The target is a bacterial RNA 2',3'-cyclic phosphodiesterase.

Target sequence: MIRAFIAVSLASVVIEEIAKVQRALQSAKGDIRWTRAEGWHLTLKFLGDISPAHVTPIVEALGRALATEPPLHVVAQGLGAFPHLKHPRVVWAGVHGEGLAALSEKIETALRALDFPPEERALTPHLTLGRVRSLRGWEQVLSVVQAHEQARFGESEITEVTLYQSDLQPTGAVYRALGAIALTPQHTA

Starting minibinder sequence: MEREFEIFWMLESPDGRTVVRTVSKYVRTRRQAERFARRLIARFKRRYPQYADWESSYMIDGEF

In silico complex, binder last:
Amino acid sequence: MIRAFIAVSLASVVIEEIAKVQRALQSAKGDIRWTRAEGWHLTLKFLGDISPAHVTPIVEALGRALATEPPLHVVAQGLGAFPHLKHPRVVWAGVHGEGLAALSEKIETALRALDFPPEERALTPHLTLGRVRSLRGWEQVLSVVQAHEQARFGESEITEVTLYQSDLQPTGAVYRALGAIALTPQHTA
Amino acid sequence: MEREFEIFWMLESPDGRTVVRTVSKYVRTRRQAERFARRLIARFKRRYPQYADWESSYMIDGEF
């Protein structure tokens, strides 16, 4: 069995801008377990544990479903916390894109035929920067979050959808691409 | 009189992944919204067993 998910990546320049801000958050000395940039994917669907034999059928189903899906523009903007700033559990960077909901729906539909039940897409696209372990030191972290609530980290073009394997190692989660589907404008010429 | 409560809820995996959802519910009281949130999360985990071992939480943001 392998632990798998379907996600998209942001441009490296945008990831670098978010990483600068995460370092500022880390310097505020909150009690937060910070994530690594390697895990900063915008996840579209969690598959859980799957048989390795499912990898090829999944990639082929995604390829068929996304054959005419054009590249998407997204904006990475804003810091926040879930569920809210007074009782934080997750510190995040916001991601906005008009076509993300439609892309998620196509993926859900494509995988239903492979017995992956569809689920509603999350309404708040984001990158998880850290998990809050306690409120010790949160006030200092909150100051950085509030200073960046409207900060713009950049624009990114989403040009492919990837099936990833997640492998938890002693040094943290390691991600391996199992297959990728390019998003190309095939009918707008 | 019933009013709209915004329910924020989330699931956190043991390996640090997060799923977040928002739903609106019209009920009379915050306690009714809280009950709905707990039932919603339980139903979600039954429907989607890949989340069975994920930690859940919710927040009701109606009149704050």
């Amino acid at each position: 069995m392998i632990r798998a998910f379907i996600a998209v990546s942001l441009a490296s320049v945008v990831i670098e801008e978010i990483a600068k801000v995460q370092r500022a958050l880390q310097s505020a000395k909150g009690d937060i377990r910070w994530t690594r940039a390697e895990g900063w994917h915008l996840t579209l669907k969690f598959l859980g544990d799957i048989s390795p034999a499912h990898v090829t059928p999944i990639v082929e189903a995604l390829g068929r479903a996304l054959a005419t899906e054009p590249p998407l523009h997204v904006v990475a903007q804003g810091l926040g916390a879930f569920p809210h700033l007074k009782h934080p559990r997750v510190v995040w960077a916001g991601v906005h894109g008009e076509g993300l909901a439609a892309l998620s729906e196509k993926i859900e539909t494509a995988l239903r035929a492979l017995d992956f039940p569809p689920e509603e897409r999350a309404l708040t696209p984001h990158l998880t920067l850290g998990r809050v372990r306690s409120l010790r030191g949160w006030e200092q972290v909150l100051s950085v979050v509030q200073a960046h609530e409207q900060a713009r980290f950049g624009e990114s073009e989403i040009t492919e959808v990837t099936l990833y394997q997640s492998d938890l190692q002693p040094t943290g989660a390691v991600y391996r691409a199992l297959g990728a589907i390019a998003l190309t404008p095939q009918h707008t010429a | 009189m019933e009013r709209e409560f915004e329910i924020f809820w989330m699931l956190e995996s043991p390996d640090g992944r997060t799923v977040v959802r928002t739903v609106s519910k019209y009920v009379r009281t915050r306690r009714q919204a809280e009950r709905f949130a707990r039932r919603l999360i339980a139903r979600f985990k039954r429907r989607y067993p890949q989340y069975a071992d994920w930690e859940s939480s919710y927040m009701i943001d109606g009149e704050f």

The structures and binding effects described here, however plausible, are predictions rather than measurements.

The starting design, our first template, has no reliable bound pose and so no contacts to assign. Would Pro14Lys/Arg17Gln/Met59Phe, in a binder loop, strand 2 and strand 3 respectively, mature its affinity?

Result: Yes, predicted affinity rises greatly, and this becomes the template. Lys14 rests on target Leu168, and Phe59 on target His84, Lys86 and His87. Gln17 meets target Phe5 and Phe46 and hydrogen-bonds to His41 and Thr43. No single substitution can take the credit.

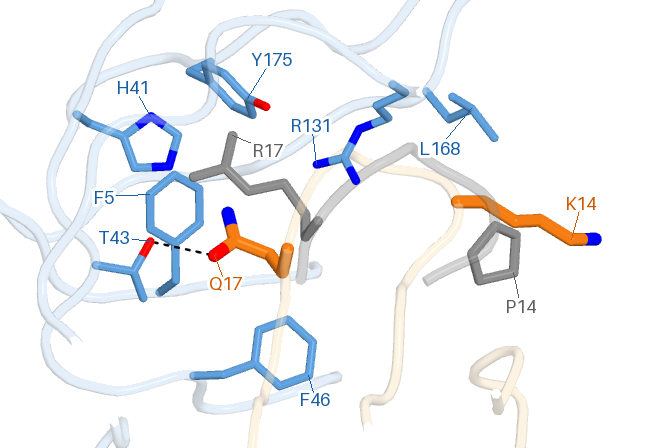
Arg17Gln and Pro14Lys near target His41, Thr43 and Leu168, with old side chains gray, new ones orange and target residues blue. Each close-up shows one of several predicted models, with close polar atoms joined by dashes; only those that persist from model to model count as bonds in the text.

Is Asp15Glu/Tyr51Glu/Phe59Leu deleterious? Besides changing Phe59, it alters two binder loop residues: Asp15, which salt-bridges target Arg3 and hydrogen-bonds to Ser166 and Tyr175, and Tyr51, which contacts target Phe46 and Glu119.

Result: Yes, predicted binding weakens, so the template stays. Glu15 loses the backbone bond to target Tyr175, Glu51 loses Glu119, and Leu59 retains only His84. Reduced packing and repulsion from Glu119 may both contribute.

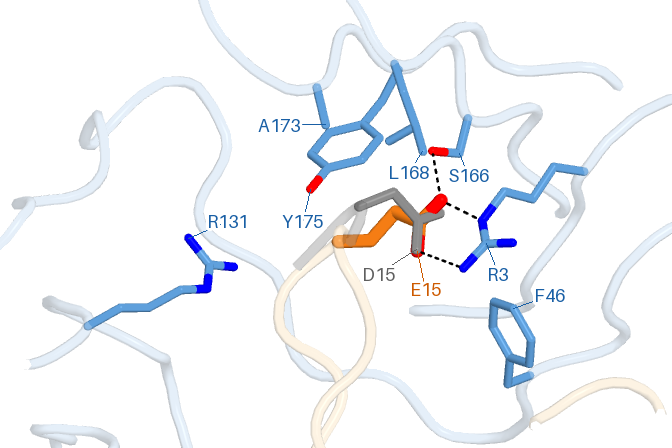
Asp15Glu near target Arg3, Ser166 and Tyr175.

In strand 2, binder Gly16 makes a backbone hydrogen bond to target Arg131. Is Gly16Asn an upgrade?

Result: Yes, a large predicted upgrade, and it is carried forward. Asn16 hydrogen-bonds to target Tyr175 instead, and binder Gln17 settles against target Thr43. The added amide probably helps anchor the strand.

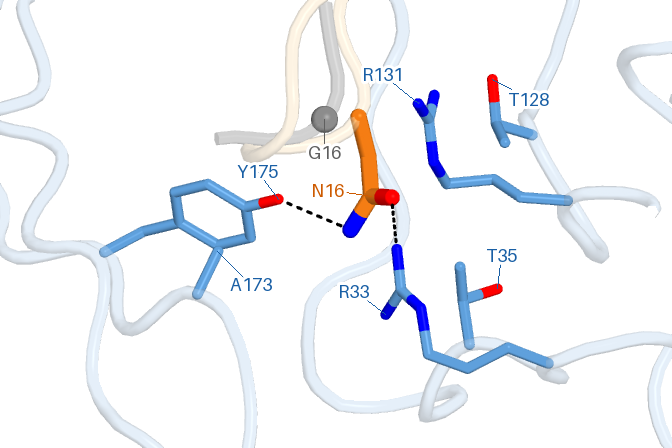
Gly16Asn near target Thr35, Arg131 and Tyr175.

Binder Phe8, in strand 1, lies against target Pro83 and His84, while Asp15 holds target Arg3, Ser166 and Tyr175. Does Phe8Gln/Asp15Pro bind worse than the template?

Result: Yes, it is predicted to be far worse and is discarded. No reliable pose remains to inspect, but losing an aromatic ring and a charge while constraining the loop could explain the drop.

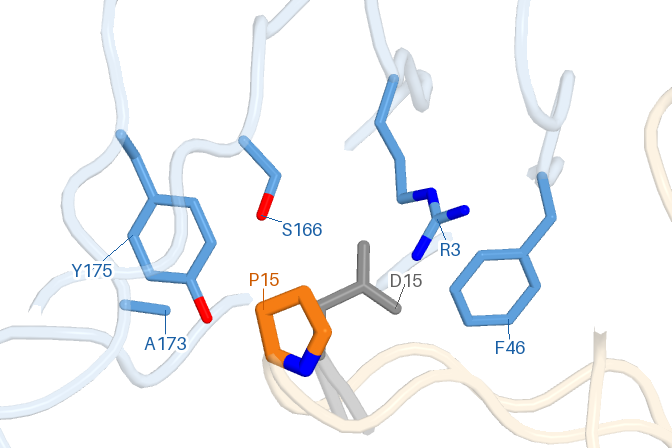
Asp15Pro with target Arg3, Ser166 and Tyr175.

Binder Glu55, in strand 3, salt-bridges target Arg89. Does Glu55Asn make a stronger binder or a weaker one?

Result: Neither; modelled binding is about equal, and the template stands. Asn55 has no lasting contact, while binder Glu12 gains one with target Val90. This salt bridge appears dispensable.

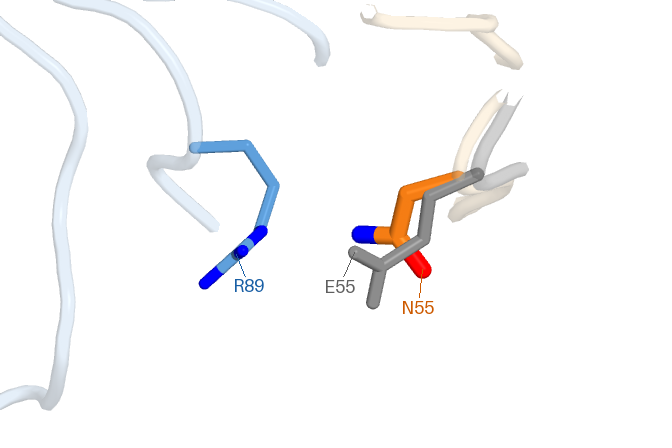
Glu55Asn near target Arg89.

Which way does binding move with Gln17Glu/Tyr58Phe? Binder Gln17 sits among target Phe5, His41, Thr43 and Phe46, while Tyr58, in strand 3, grazes target Pro83 and His87.

Result: Predicted binding stays essentially flat, and neither substitution is kept. Glu17 loses target Phe5 but preserves the hydrogen bonds, probably through its similar shape. Phe58 remains peripheral.

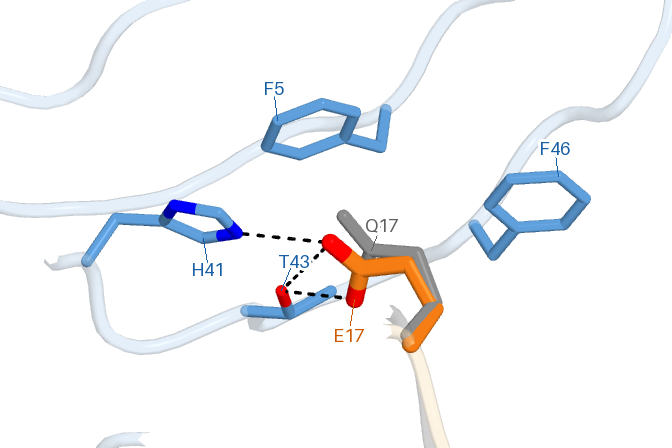
Gln17Glu among target Phe5, His41, Thr43 and Phe46.

Would Lys14Asp/Asp15Asn mature affinity? In this binder loop, Lys14 touches target Leu168 and Asp15 pairs with target Arg3.

Result: No, it sharply erodes predicted affinity and is dropped. Asp14 takes over the salt bridge, the pose shifts, and binder Asn16 loses target Tyr175 while Met10 loses target Phe82 and Val90. The acid's exact placement seems to matter.

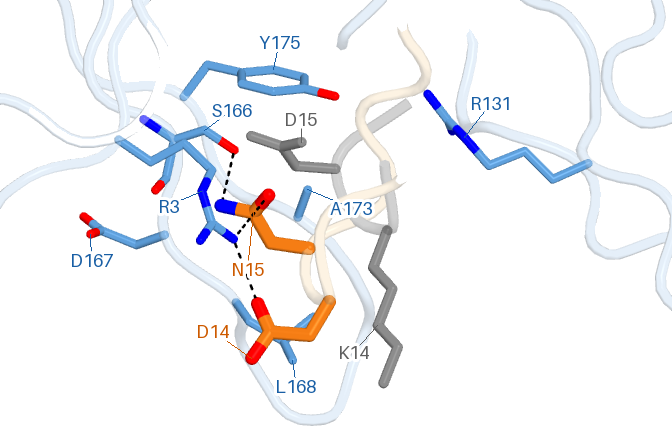
Lys14Asp and Asp15Asn near target Arg3, Ser166 and Leu168.

Binder Glu12, in strand 1, salt-bridges target Arg89 and Arg131, and loop residue Tyr48 leans on target Glu119. Is Glu12Asp/Tyr48Ile deleterious?

Result: No, it is predicted to be neutral, leaving the template unchanged. The shorter acid keeps both bridges. Ile48 makes no stable contact, apparently at little cost.

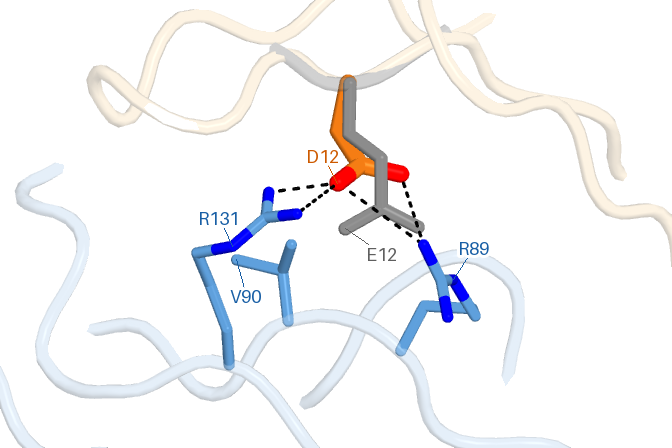
Glu12Asp near target Arg89, Val90 and Arg131.

Is Asp53Trp/Phe59Ala an upgrade? Binder loop residue Asp53 only brushes target Arg3, whereas Phe59 spans target His84, Lys86 and His87.

Result: No, it is a steep predicted downgrade and is rejected. Trp53 finds no steady partner, and Ala59 reaches only target His87. Lost aromatic packing is a likely cause, though not an isolated one.

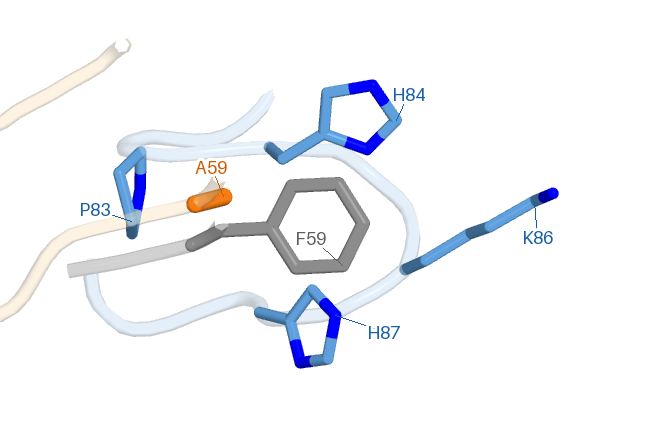
Phe59Ala near target His84, Lys86 and His87.

Does Asp53Trp/Glu55Asp/Phe59Val bind worse than the template? It changes the same two positions and shortens the acid at 55 that pairs with target Arg89.

Result: Yes, computed binding is far worse, so the template holds. Asp55 loses its bridge, Val59 touches only target Pro83 and His87, and binder Phe8 loses Pro83. Valine seems a poor replacement for the ring, although Trp53 could contribute in both trials.

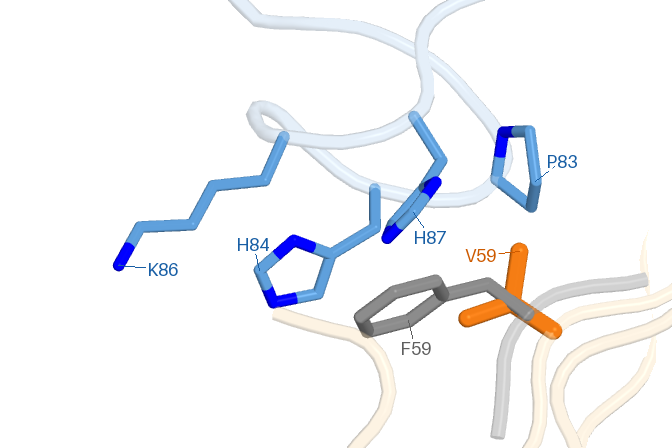
Phe59Val near target Pro83, His84, Lys86 and His87.

Binder Val20, in strand 2, contacts target Phe82, and Phe44, in the helix, just reaches target Glu119. Is Val20Pro/Phe44Tyr a stronger binder or a weaker one?

Result: A stronger one in the prediction, and it becomes the template. Pro20 adds contacts with target Thr124 and His126, while Tyr44 presses against target Glu119 and hydrogen-bonds to it. The compact proline ring, the new hydroxyl or both may be responsible.

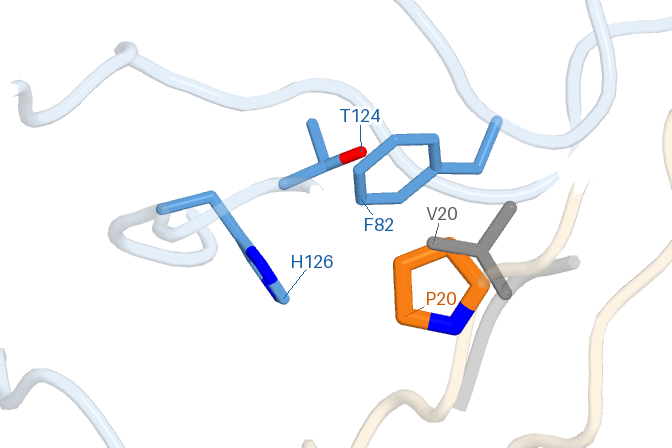
Val20Pro near target Phe82, Thr124 and His126.

Binder Arg21, in strand 2, salt-bridges target Glu119 and bonds to the Glu120 backbone. Binder Asp61, in strand 3, skims target His84. Where does Arg21Leu/Asp61Glu move binding?

Result: Hardly anywhere, as modelled, and the template stays. Leu21 lies against target Arg121, and Glu61 pairs with target Lys86. These gains may offset the losses, or the arginine may contribute little.

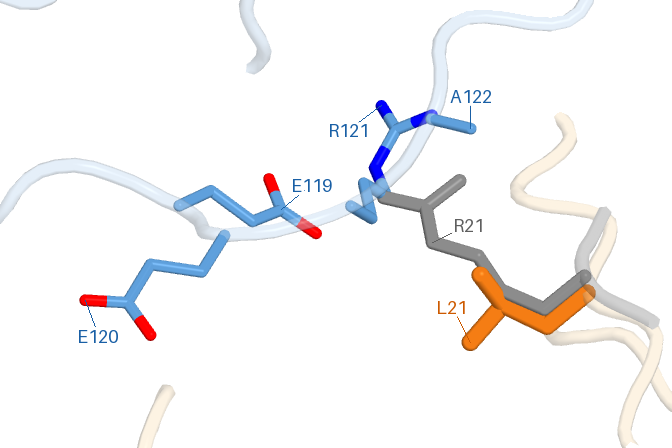
Arg21Leu near target Glu119, Glu120 and Arg121.

Would Ser13Lys/Tyr48Arg count as affinity-maturing? Binder Ser13, in strand 1, makes a backbone hydrogen bond to target Arg131, and Tyr48 now contacts target Pro118 and Glu119.

Result: No, predicted affinity falls steeply, and the pair is discarded. Lys13 keeps the backbone bond but brings positive charge close to target Arg3. That repulsion, with the lost tyrosine packing, may outweigh the new bridge from Arg48 to target Glu120.

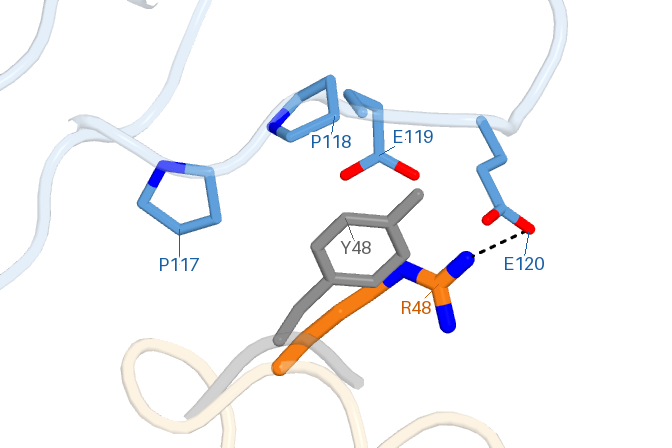
Tyr48Arg near target Pro118, Glu119 and Glu120.

Is Arg21Gly/Trp54Phe deleterious? Binder Arg21 still engages target Glu119 and Glu120, and loop residue Trp54 rests on target Phe46.

Result: No, it is predicted to be advantageous, and both substitutions are kept. Gly21 has no steady contact, Phe54 stays on target Phe46, and binder Met10, Glu12 and Thr18 gain packing with target Val90. Less bulk may let the strands seat better.

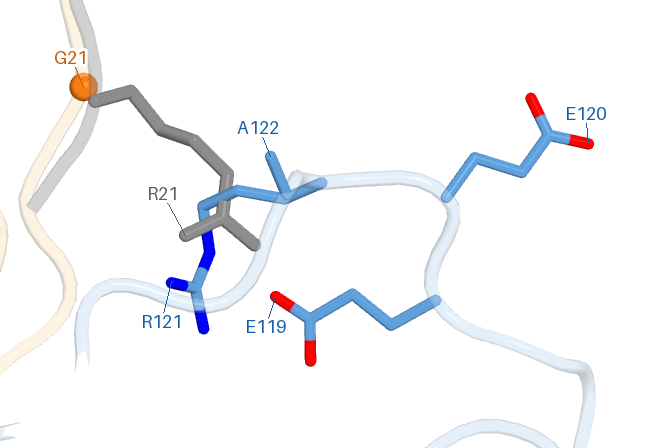
Arg21Gly near target Glu119, Glu120 and Arg121.

Binder Tyr48 touches target Glu119 and bonds to the Glu120 backbone, while Phe59 covers target His84, Lys86 and His87. Is Tyr48Phe/Phe59Tyr an upgrade?

Result: No, the prediction is a sideways move, which is not adopted. Phe48 loses the hydrogen bond but lies against target Pro118 and Glu119, and Tyr59 keeps the same partners. Neither hydroxyl appears decisive.

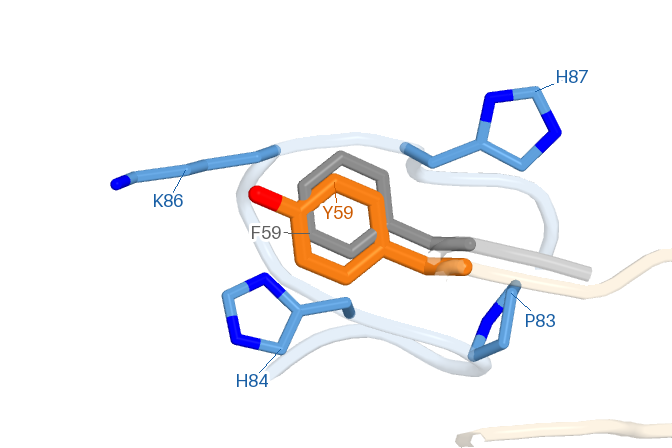
Phe59Tyr near target His84, Lys86 and His87.

Does Gln17His/Phe59Tyr bind worse than the template? It repeats the ring swap at 59 and replaces the glutamine bonded to target His41 and Thr43.

Result: No, predicted binding is about equivalent, and the template remains. Tyr59 again keeps its contacts. His17 gives up the hydrogen bonds but still meets target Phe5 and Phe46, suggesting that ring packing can suffice here.

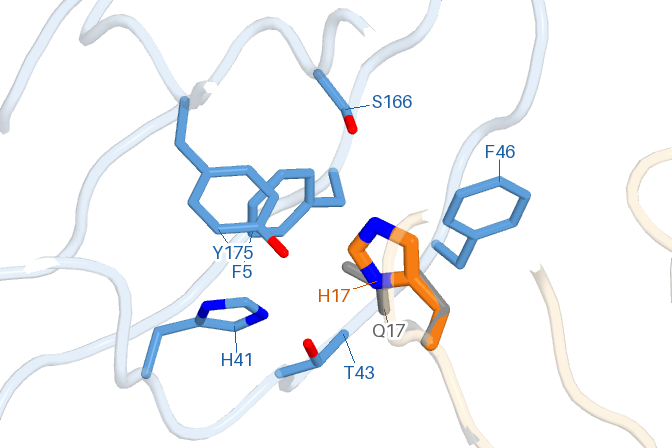
Gln17His among target Phe5, His41, Thr43 and Phe46.

In which direction does Asn16His/Tyr44Ser/Gln50His move binding? Binder Asn16 contacts target Thr35 and Tyr175, Tyr44 holds target Glu119 and Arg121, and loop residue Gln50 touches target Phe46 and Leu47.

Result: Downward in the prediction, so none is kept. His16 gains target Thr128 and Arg131 but loses the Tyr175 bond. Ser44 retains only a bond to target Arg121, and His50 loses target Leu47. The missing hydrogen bonds and tyrosine ring are plausible causes.

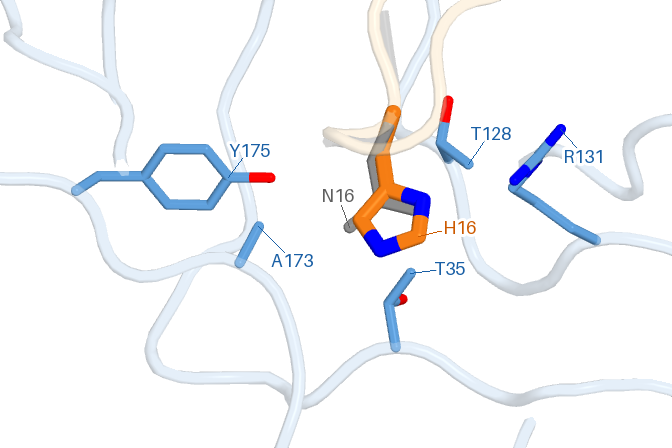
Asn16His near target Thr35, Thr128, Arg131 and Tyr175.

The best design overall carries Pro14Lys/Gly16Asn/Arg17Gln/Val20Pro/Arg21Gly/Phe44Tyr/Trp54Phe/Met59Phe. It has a confidently modelled interface and is predicted to bind far better than the start.

Final sequence: MEREFEIFWMLESKDNQTVPGTVSKYVRTRRQAERFARRLIARYKRRYPQYADFESSYFIDGEF

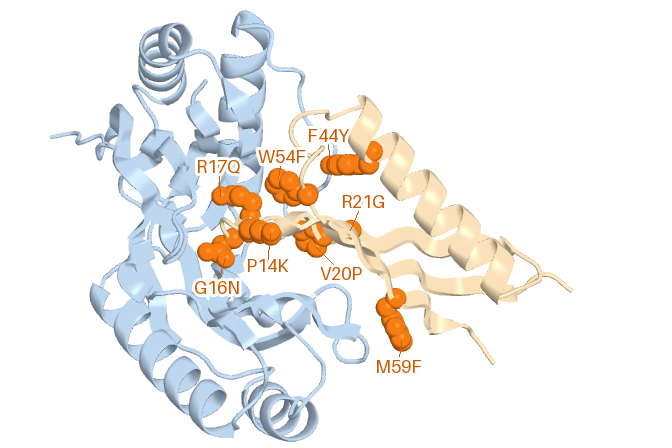
The final complex, with the target pale blue, the binder pale orange and side chains that differ from the start as orange spheres.

What, then, does this target want? The predictions favor a polar anchor, with binder Asp15 facing target Arg3 and Ser166, and Asn16 bonding to target Tyr175. Asn16 is the only gain traced to a single substitution. Binder position 17 accommodates glutamine, glutamate or histidine near target Phe46, and either acid at 12 pairs with target Arg89.

Around that anchor, they favor packing by rings: phenylalanine or tyrosine at 59 against target His84, Lys86 and His87, Phe8 on target Pro83, Pro20 on target Phe82, Tyr44 at target Glu119, and Phe54 on target Phe46, accompanied by glycine at 21. These preferences are inferred from combined substitutions.

With the same caution, the predictions argue against replacing Asp15, putting a smaller aliphatic side chain at 59, or placing positive charge at 13 beside target Arg3. Salt bridges from binder positions 21 and 55 appear expendable, so a charge pair alone is no reason to keep a residue.